# Editing a helical minibinder against an IS3 family transposase

The starting design was a 68-residue minibinder whose two helices, joined by a loop, lay against an IS3 family transposase from Lactobacillaceae, possibly a single domain of that protein. All structures and binding outcomes described here were predicted by computation, and none was measured.

Target sequence: MNKQHRQAYLAIKETSQGKRGAVTKLLAVVGVSRQAYYKGLKREETAWEARDRRLKERTQHWFDFHHQGIGAGNLLVNLQHDESITFEVTHKMVRRVMRELGLKCQIRVKKTQSPKS

Starting binder sequence: QESEESRRERKKRKFWEKAREFKEAAKKFRKAFPELRDNGGSEESEKAFKKALKKFKEAAREFLEVLD

Predicted structure:
């Protein structure tokens, strides 16, 4: 569990949030020292991790830009023209990221106009 | 009615069961990450990685719950 385990250490950090001593207990079970854990959290991101992080950031950005009224197809178009994304983006990648971020296209229903006063 | 000693033994048994399950989930996750990296993000390898990561998180939560 030493090299390329940053994702495992992030998962330990996430599941331990709000629970005193949880990190220590989880590390003890898997036989990982606290030093290895903190060093692993600080290690350089892999290319895959960096691409996934960027994709999530820009997907959230464009979803918010369109006021939650955009689906995966149109998000893909926005991401393909996004200057901060230097890698190829597919429809499948967008659907996965939307699912992981909990983003769902919401079609705004036009409300009946109320009379004034 | 269960005695306090019986309750303590059941808690110890559950603790070691969940610790073993978390350790096994960690082994499966460790195996899935090199496959994802080496196979270049194929749909099958990505699914396997995400499934293993989900099971790893679940096993960690279950282990932490038996400590309470």
């Amino acid at each position: 569990m030493n090299k390329q385990h940053r994702q495992a250490y992030l998962a330990i950090k996430e599941t331990s949030q709000g629970k005193r001593g949880a990190v220590t207990k989880l590390l003890a079970v898997v036989g990982v020292s606290r030093q290895a854990y903190y060093k692993g959290l600080k290690r350089e991101e892999t290319a895959w991790e960096a691409r996934d992080r960027r994709l999530k950031e820009r997907t959230q950005h464009w979803f918010d830009f369109h006021h939650q009224g955009i689906g995966a197809g149109n998000l893909l178009v926005n991401l393909q023209h996004d200057e901060s994304i230097t890698f190829e983006v597919t429809h499948k990648m967008v659907r996965r990221v939307m699912r992981e971020l909990g983003l769902k296209c919401q079609i705004r229903v036009k409300k009946t106009q109320s009379p004034k006063s | 009615q269960e005695s306090e000693e019986s309750r303590r033994e059941r808690k110890k048994r559950k603790f070691w069961e969940k610790a073993r399950e978390f350790k096994e989930a960690a082994k499966k996750f460790r195996k899935a990450f090199p496959e994802l990296r080496d196979n270049g993000g194929s749909e099958e390898s990505e699914k396997a990685f995400k499934k293993a990561l989900k099971k790893f998180k679940e096993a960690a939560r279950e282990f932490l719950e038996v400590l309470d």

The binder's first helix set Phe22 against target Leu26, Val29 and Val30, and Phe29 against target Gln7 and Ala8. Along its second helix, Phe56, Ala60, Phe63 and Leu64 covered a largely nonpolar stretch including target Ala11, Ile12, Thr15, Ala22 and Leu26. Binder Leu36 and Phe49 met target Trp48, while binder Glu43, Glu46, Lys50 and Lys57 formed salt bridges with target Lys92, Arg96, Glu100 and Glu14, respectively.

Each round edited the running best, initially this design, and was compared with it.

## Round 1: L36I, K57R and L64W

Together, L36I, K57R and L64W were predicted to destabilize the complex severely. Binder Leu36 had rested on target Trp48, Lys57 had paired with target Glu14, and Leu64 had fitted against target Lys19, Ala22 and Leu26. The first two edits were conservative, whereas tryptophan may have been too bulky for its site. However, the variant could not be placed reliably, and no edit could be singled out.

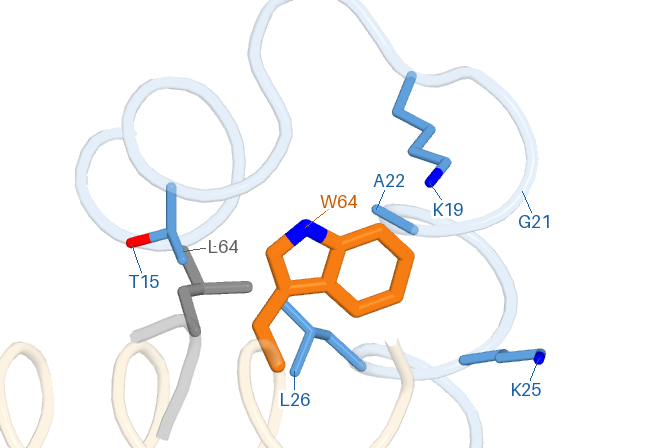
L64W near target Lys19, Ala22 and Leu26, with the old side chain in gray, the new one in orange and target residues in blue. Here and below, any dashes link polar atoms that lie close in one sampled model; the text follows the consensus of the predictions, so the two can differ.

## Round 2: L53Y, F56I and L64Y

Combining L53Y, F56I and L64Y also gave a large predicted destabilization. Binder Leu53 had only grazed target Gln7 and Ala11, but Phe56 had covered target Ala8, Ala11 and Ile12. Isoleucine may have underfilled that patch, or either tyrosine may have crowded its surroundings. The binding position was too uncertain to tell.

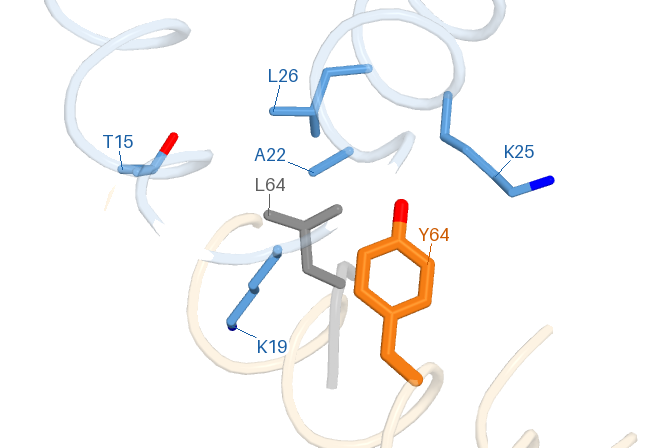
L64Y near target Lys19, Ala22 and Leu26, with the variant laid onto the earlier pose.

## Round 3: K23I, E43Q and L64K

With K23I, E43Q and L64K, the complex was predicted to be far less stable. Binder Lys23 had lain at the edge of target Val29. Glutamine at 43 removed the charge that had paired with target Lys92, and lysine at 64 put a positive charge where leucine had touched target Lys19. Either could have been costly, though no dependable arrangement emerged to show it.

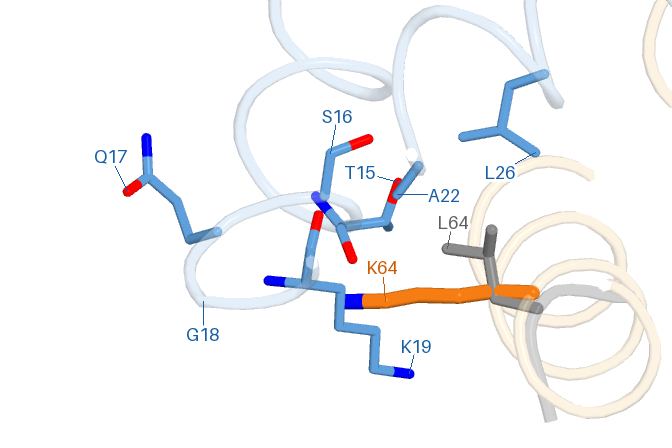
L64K near target Lys19, Ala22 and Leu26, with the variant superimposed on the earlier pose.

## Round 4: L53V

L53V alone was predicted to destabilize the complex, and left the binder's placement in doubt. The light contact of binder Leu53 with target Gln7 and Ala11 did not readily explain this. Valine is shorter and less suited to helices, so it may have weakened the second helix itself.

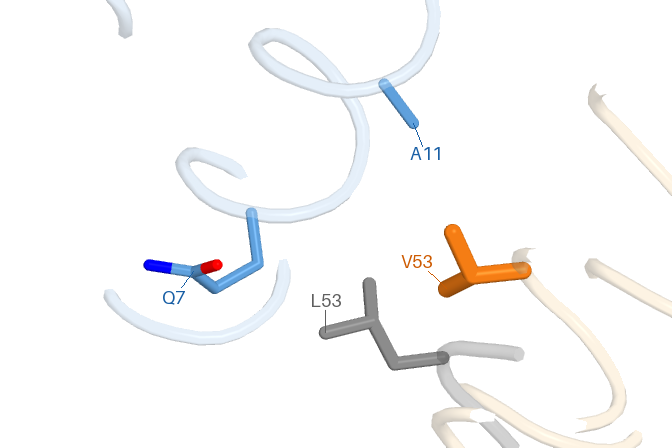
L53V beside target Gln7 and Ala11.

## Round 5: A60P

A60P was predicted to destabilize the complex sharply, with no trustworthy bound structure. Binder Ala60 had sat against target Thr15 and Leu26. Proline lacks the backbone amide hydrogen that a helix needs, and probably distorted the segment carrying binder Phe56, Phe63 and Leu64.

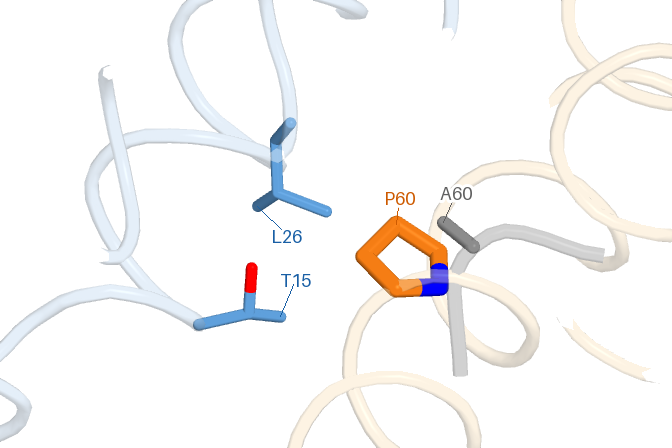
A60P beside target Thr15 and Leu26.

## Round 6: F29I, E46T and L64F

A large predicted loss of stability followed F29I, E46T and L64F. These edits removed the binder's ring over target Gln7 and Ala8, ended its salt bridge to target Arg96, and enlarged the side chain facing target Ala22 and Leu26. The new contacts could not be established. Every replacement of binder Leu64 had come with other edits, so its own importance remained unresolved.

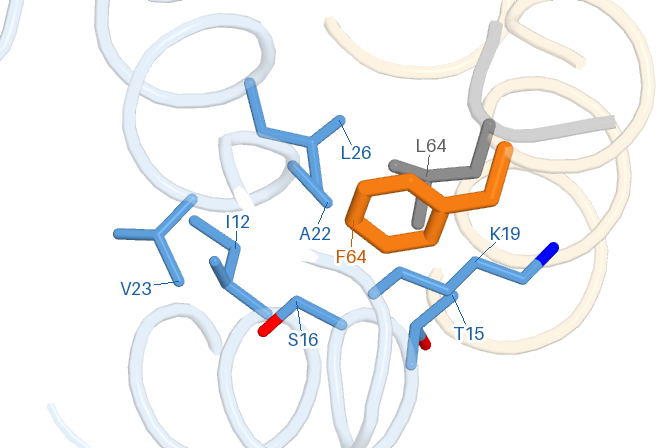
L64F near target Thr15, Lys19, Ala22 and Leu26.

## Round 7: K57V

The single edit K57V was predicted to destabilize the complex. Binder Lys57 had laid its aliphatic stem on target Ala11 and Thr15 while its charged tip met target Glu14. Valine offers neither that reach nor that charge, a plausible explanation, although the variant's pose was unreliable.

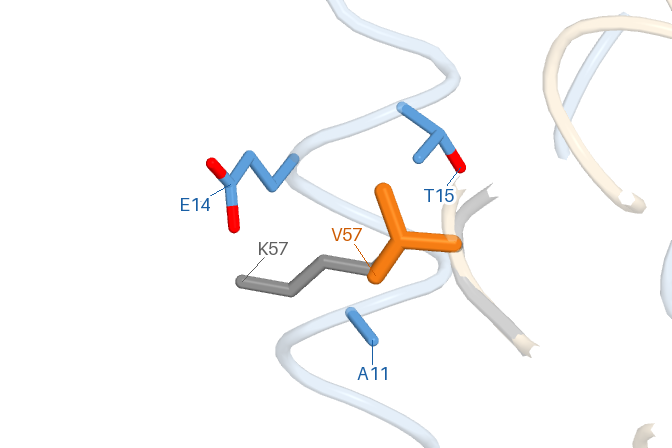
K57V near target Ala11, Glu14 and Thr15, with the variant laid onto the earlier pose.

## Round 8: F22W, K57H and A60H

F22W, K57H and A60H were jointly predicted to destabilize the complex greatly. Tryptophan added bulk where binder Phe22 had met target Leu26, Val29 and Val30. Mostly neutral histidine was probably a poor partner for target Glu14 at binder position 57, and a tight fit at 60. Without a credible pose these effects could not be separated, and the starting design remained the running best.

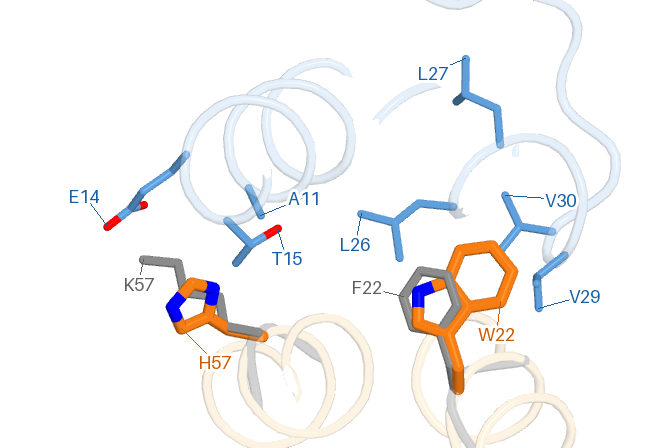
K57H and F22W near target Glu14, Thr15, Leu26, Val29 and Val30, with the variant superimposed on the earlier pose.

## Round 9: K47E

K47E was predicted to stabilize the complex and was carried forward. Binder Lys47 had made no persistent target contact, whereas Glu47 formed a salt bridge with target Arg99. Nearby, binder Glu43 gained a hydrogen bond to target Thr90, and binder Glu46 packed against and hydrogen-bonded to target Trp48. The charge reversal probably suited the basic surface formed by target Lys92, Arg96 and Arg99.

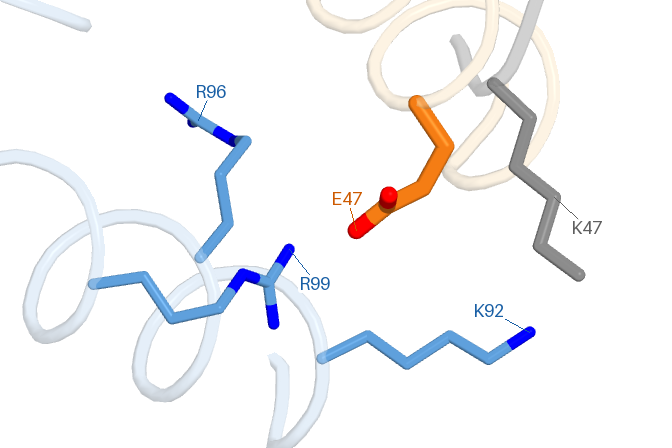
K47E near target Lys92, Arg96 and Arg99.

## Round 10: A26D

A26D brought a further predicted stabilization and joined K47E in the running best. Binder Ala26 by then only brushed target Val30, and the longer Asp26 packed against it. A carboxylate is an unusual partner for valine, so this closer contact was at most a partial explanation.

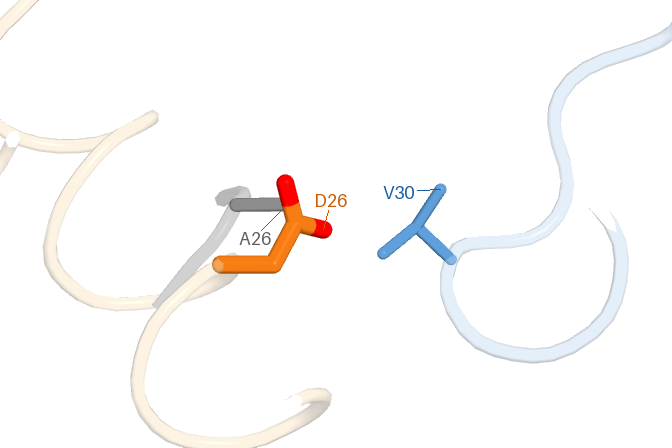
A26D beside target Val30.

## Round 11: E46L

E46L left the predicted stability essentially unchanged and was not retained. Leucine gave up the salt bridge from binder Glu46 to target Arg96, but packed on both that arginine and target Trp48. Binder Glu43 took up a salt bridge with the arginine, while binder Lys50 lost its packing on the tryptophan. These exchanges may have balanced out.

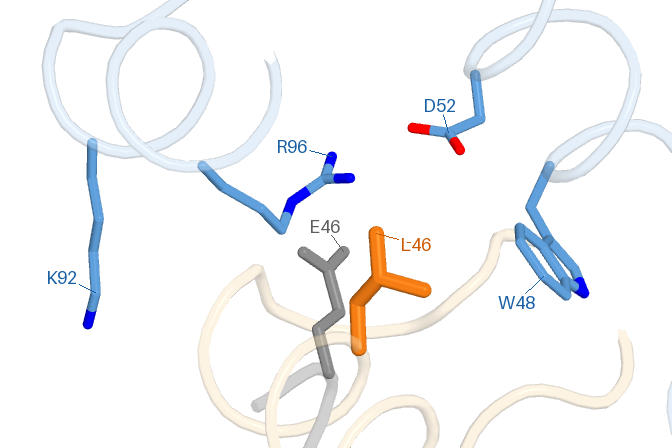
E46L near target Trp48, Lys92 and Arg96.

## Round 12: A60L

A60L was predicted to destabilize the complex strongly. Leucine kept the contacts of binder Ala60 with target Thr15 and Leu26, and also reached target Ala11 and Ile12. However, binder Lys57 lost its salt bridge to target Glu14, and binder Phe63 left target Lys25. The extra bulk probably shifted the helix, consistent with the histidine variant of round 8, so wider contact did not mean a better fit.

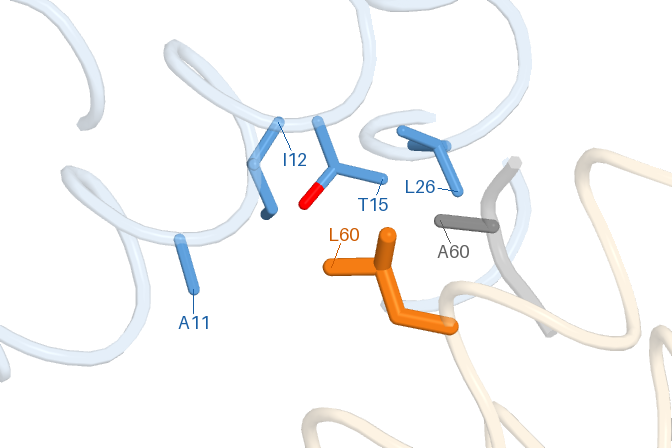
A60L among target Ala11, Ile12, Thr15 and Leu26.

## Round 13: D68Q

D68Q was predicted to make no appreciable difference to stability and was set aside. Neither aspartate nor glutamine at the binder's C-terminus held a steady target contact in this comparison, which probably explained the indifference to charge.

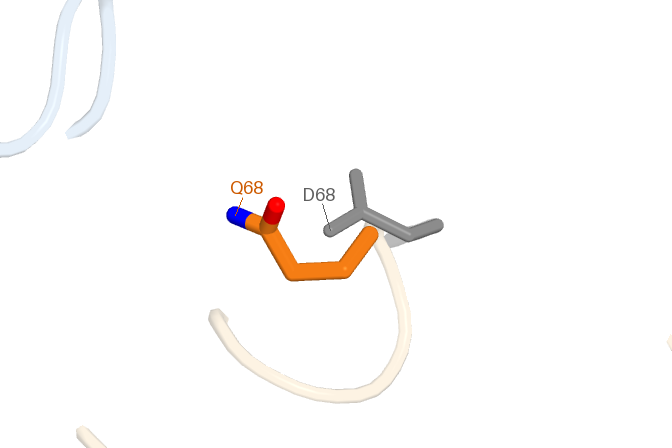
D68Q, with the old binder laid onto the new pose and no target residue close enough to be drawn.

## Round 14: F22L, R37D and L67A

The combination of F22L, R37D and L67A was predicted to stabilize the complex and became the running best. Binder Leu22 kept only target Val29 from the phenylalanine's contacts, and Ala67 merely skimmed target Lys25, on which leucine had packed. In the binder's loop, Asp37 lightly touched target Gln4 and Trp48, where arginine had made no lasting contact.

Binder Asp38 gained packing on target Thr46 and a backbone hydrogen bond with target Ala47, and binder Lys23 settled against target Val29. Binder Glu43 and Phe56 lost packing on target Lys92 and Ala8, respectively. Smaller side chains and a more acidic loop may have let the binder reseat, but no edit could be credited individually.

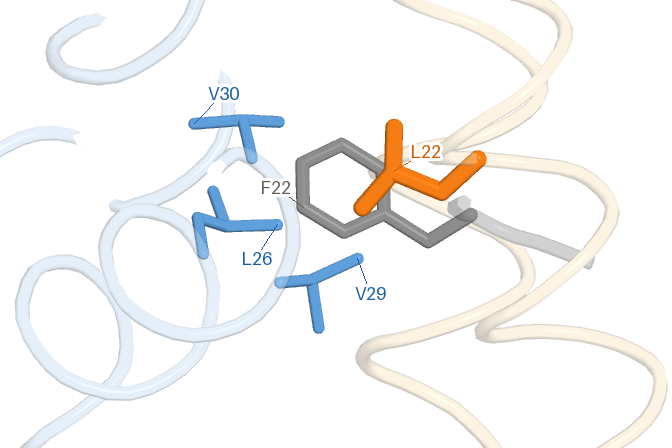
F22L near target Leu26, Val29 and Val30.

## Round 15: R30A

R30A was predicted to destabilize the complex and was discarded. Binder Arg30 had made glancing contacts with target His5, Val30 and Val32, which alanine did not keep, although binder Phe29 gained packing on target Gln7. The arginine may have helped cover the interface rim, but such faint contacts explained the result only weakly.

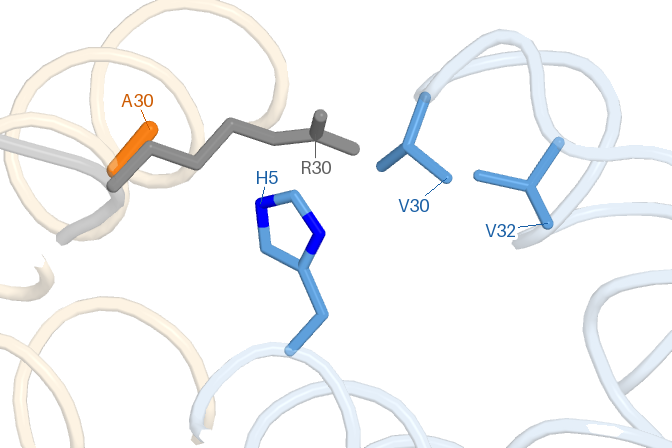
R30A near target His5, Val30 and Val32.

## Round 16: D38T, K50D and K54W

Introducing D38T, K50D and K54W lowered the predicted stability, so the running best stood. Binder Asp38 had formed a salt bridge with target Lys3 and backbone hydrogen bonds with target Ala47 and Trp48, whereas Thr38 held no steady contact. Binder Asp50 paired with target Arg99, but forfeited the lysine's salt bridges to target Asp52 and Glu100. Binder Trp54 removed a positive charge near target Arg99 without finding a partner.

The pose shifted, and binder Asn39 lost its backbone hydrogen bond to target Arg51. The lost anchors probably outweighed the relief of repulsion, though the edits were not tested separately.

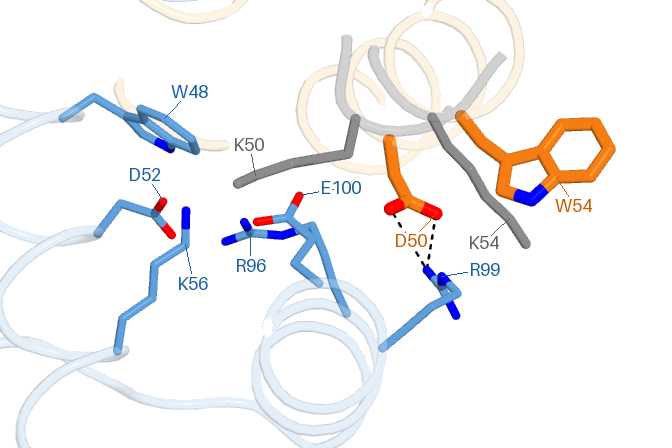
K50D and K54W near target Trp48, Asp52, Arg96, Arg99 and Glu100.

## The final design

The best design overall came from round 14 and carried F22L, A26D, R37D, K47E and L67A. It was predicted to form a far more stable complex than the starting design, with a confidently modelled interface.

Final binder sequence: QESEESRRERKKRKFWEKARELKEADKKFRKAFPELDDNGGSEESEEAFKKALKKFKEAAREFLEVAD

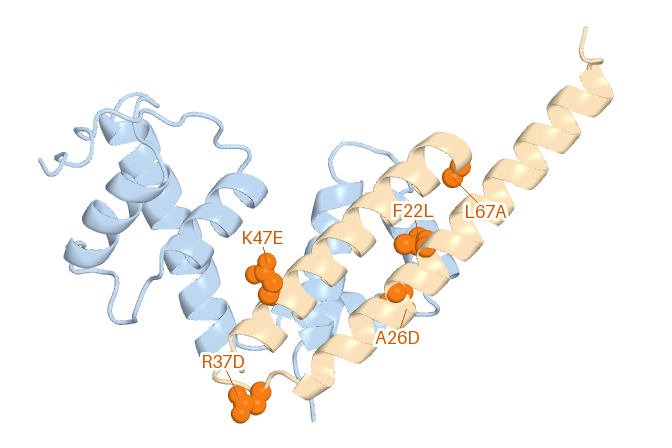
The final complex, with the target in pale blue, the binder in pale orange and side chains that differ from the start as orange spheres.

## What the target wants from a binder

The predictions favored an intact second helix on the target's nonpolar stretch. Binder Phe56 covered target Ala11, Ile12 and Val30, while Phe63 and Leu64 flanked target Leu26. Between them, position 60 favored small alanine over leucine or proline. Leucine was preferred to valine at 53, and position 57 favored lysine, which could both pack and reach target Glu14. On the first helix, Phe29 and Phe33 covered the target's N-terminal region, Asp26 and Arg30 were preferred to alanine, and leucine could serve at 22.

Elsewhere, the predictions favored locally matched charges. Binder Glu43 and Glu47 finally paired with target Lys92 and Arg96, binder Lys50 with target Asp52 and Glu100, and binder Asp38 with target Lys3, beside the loop's backbone hydrogen bonds. Position 46 accepted glutamate or leucine, and 68 accepted aspartate or glutamine. The changes to avoid were bulk or proline at 60, valine at 53 or 57, and trimming Arg30. Replacing Leu64, Asp38 or Lys50 also looked unfavorable, although that evidence came only from combined edits.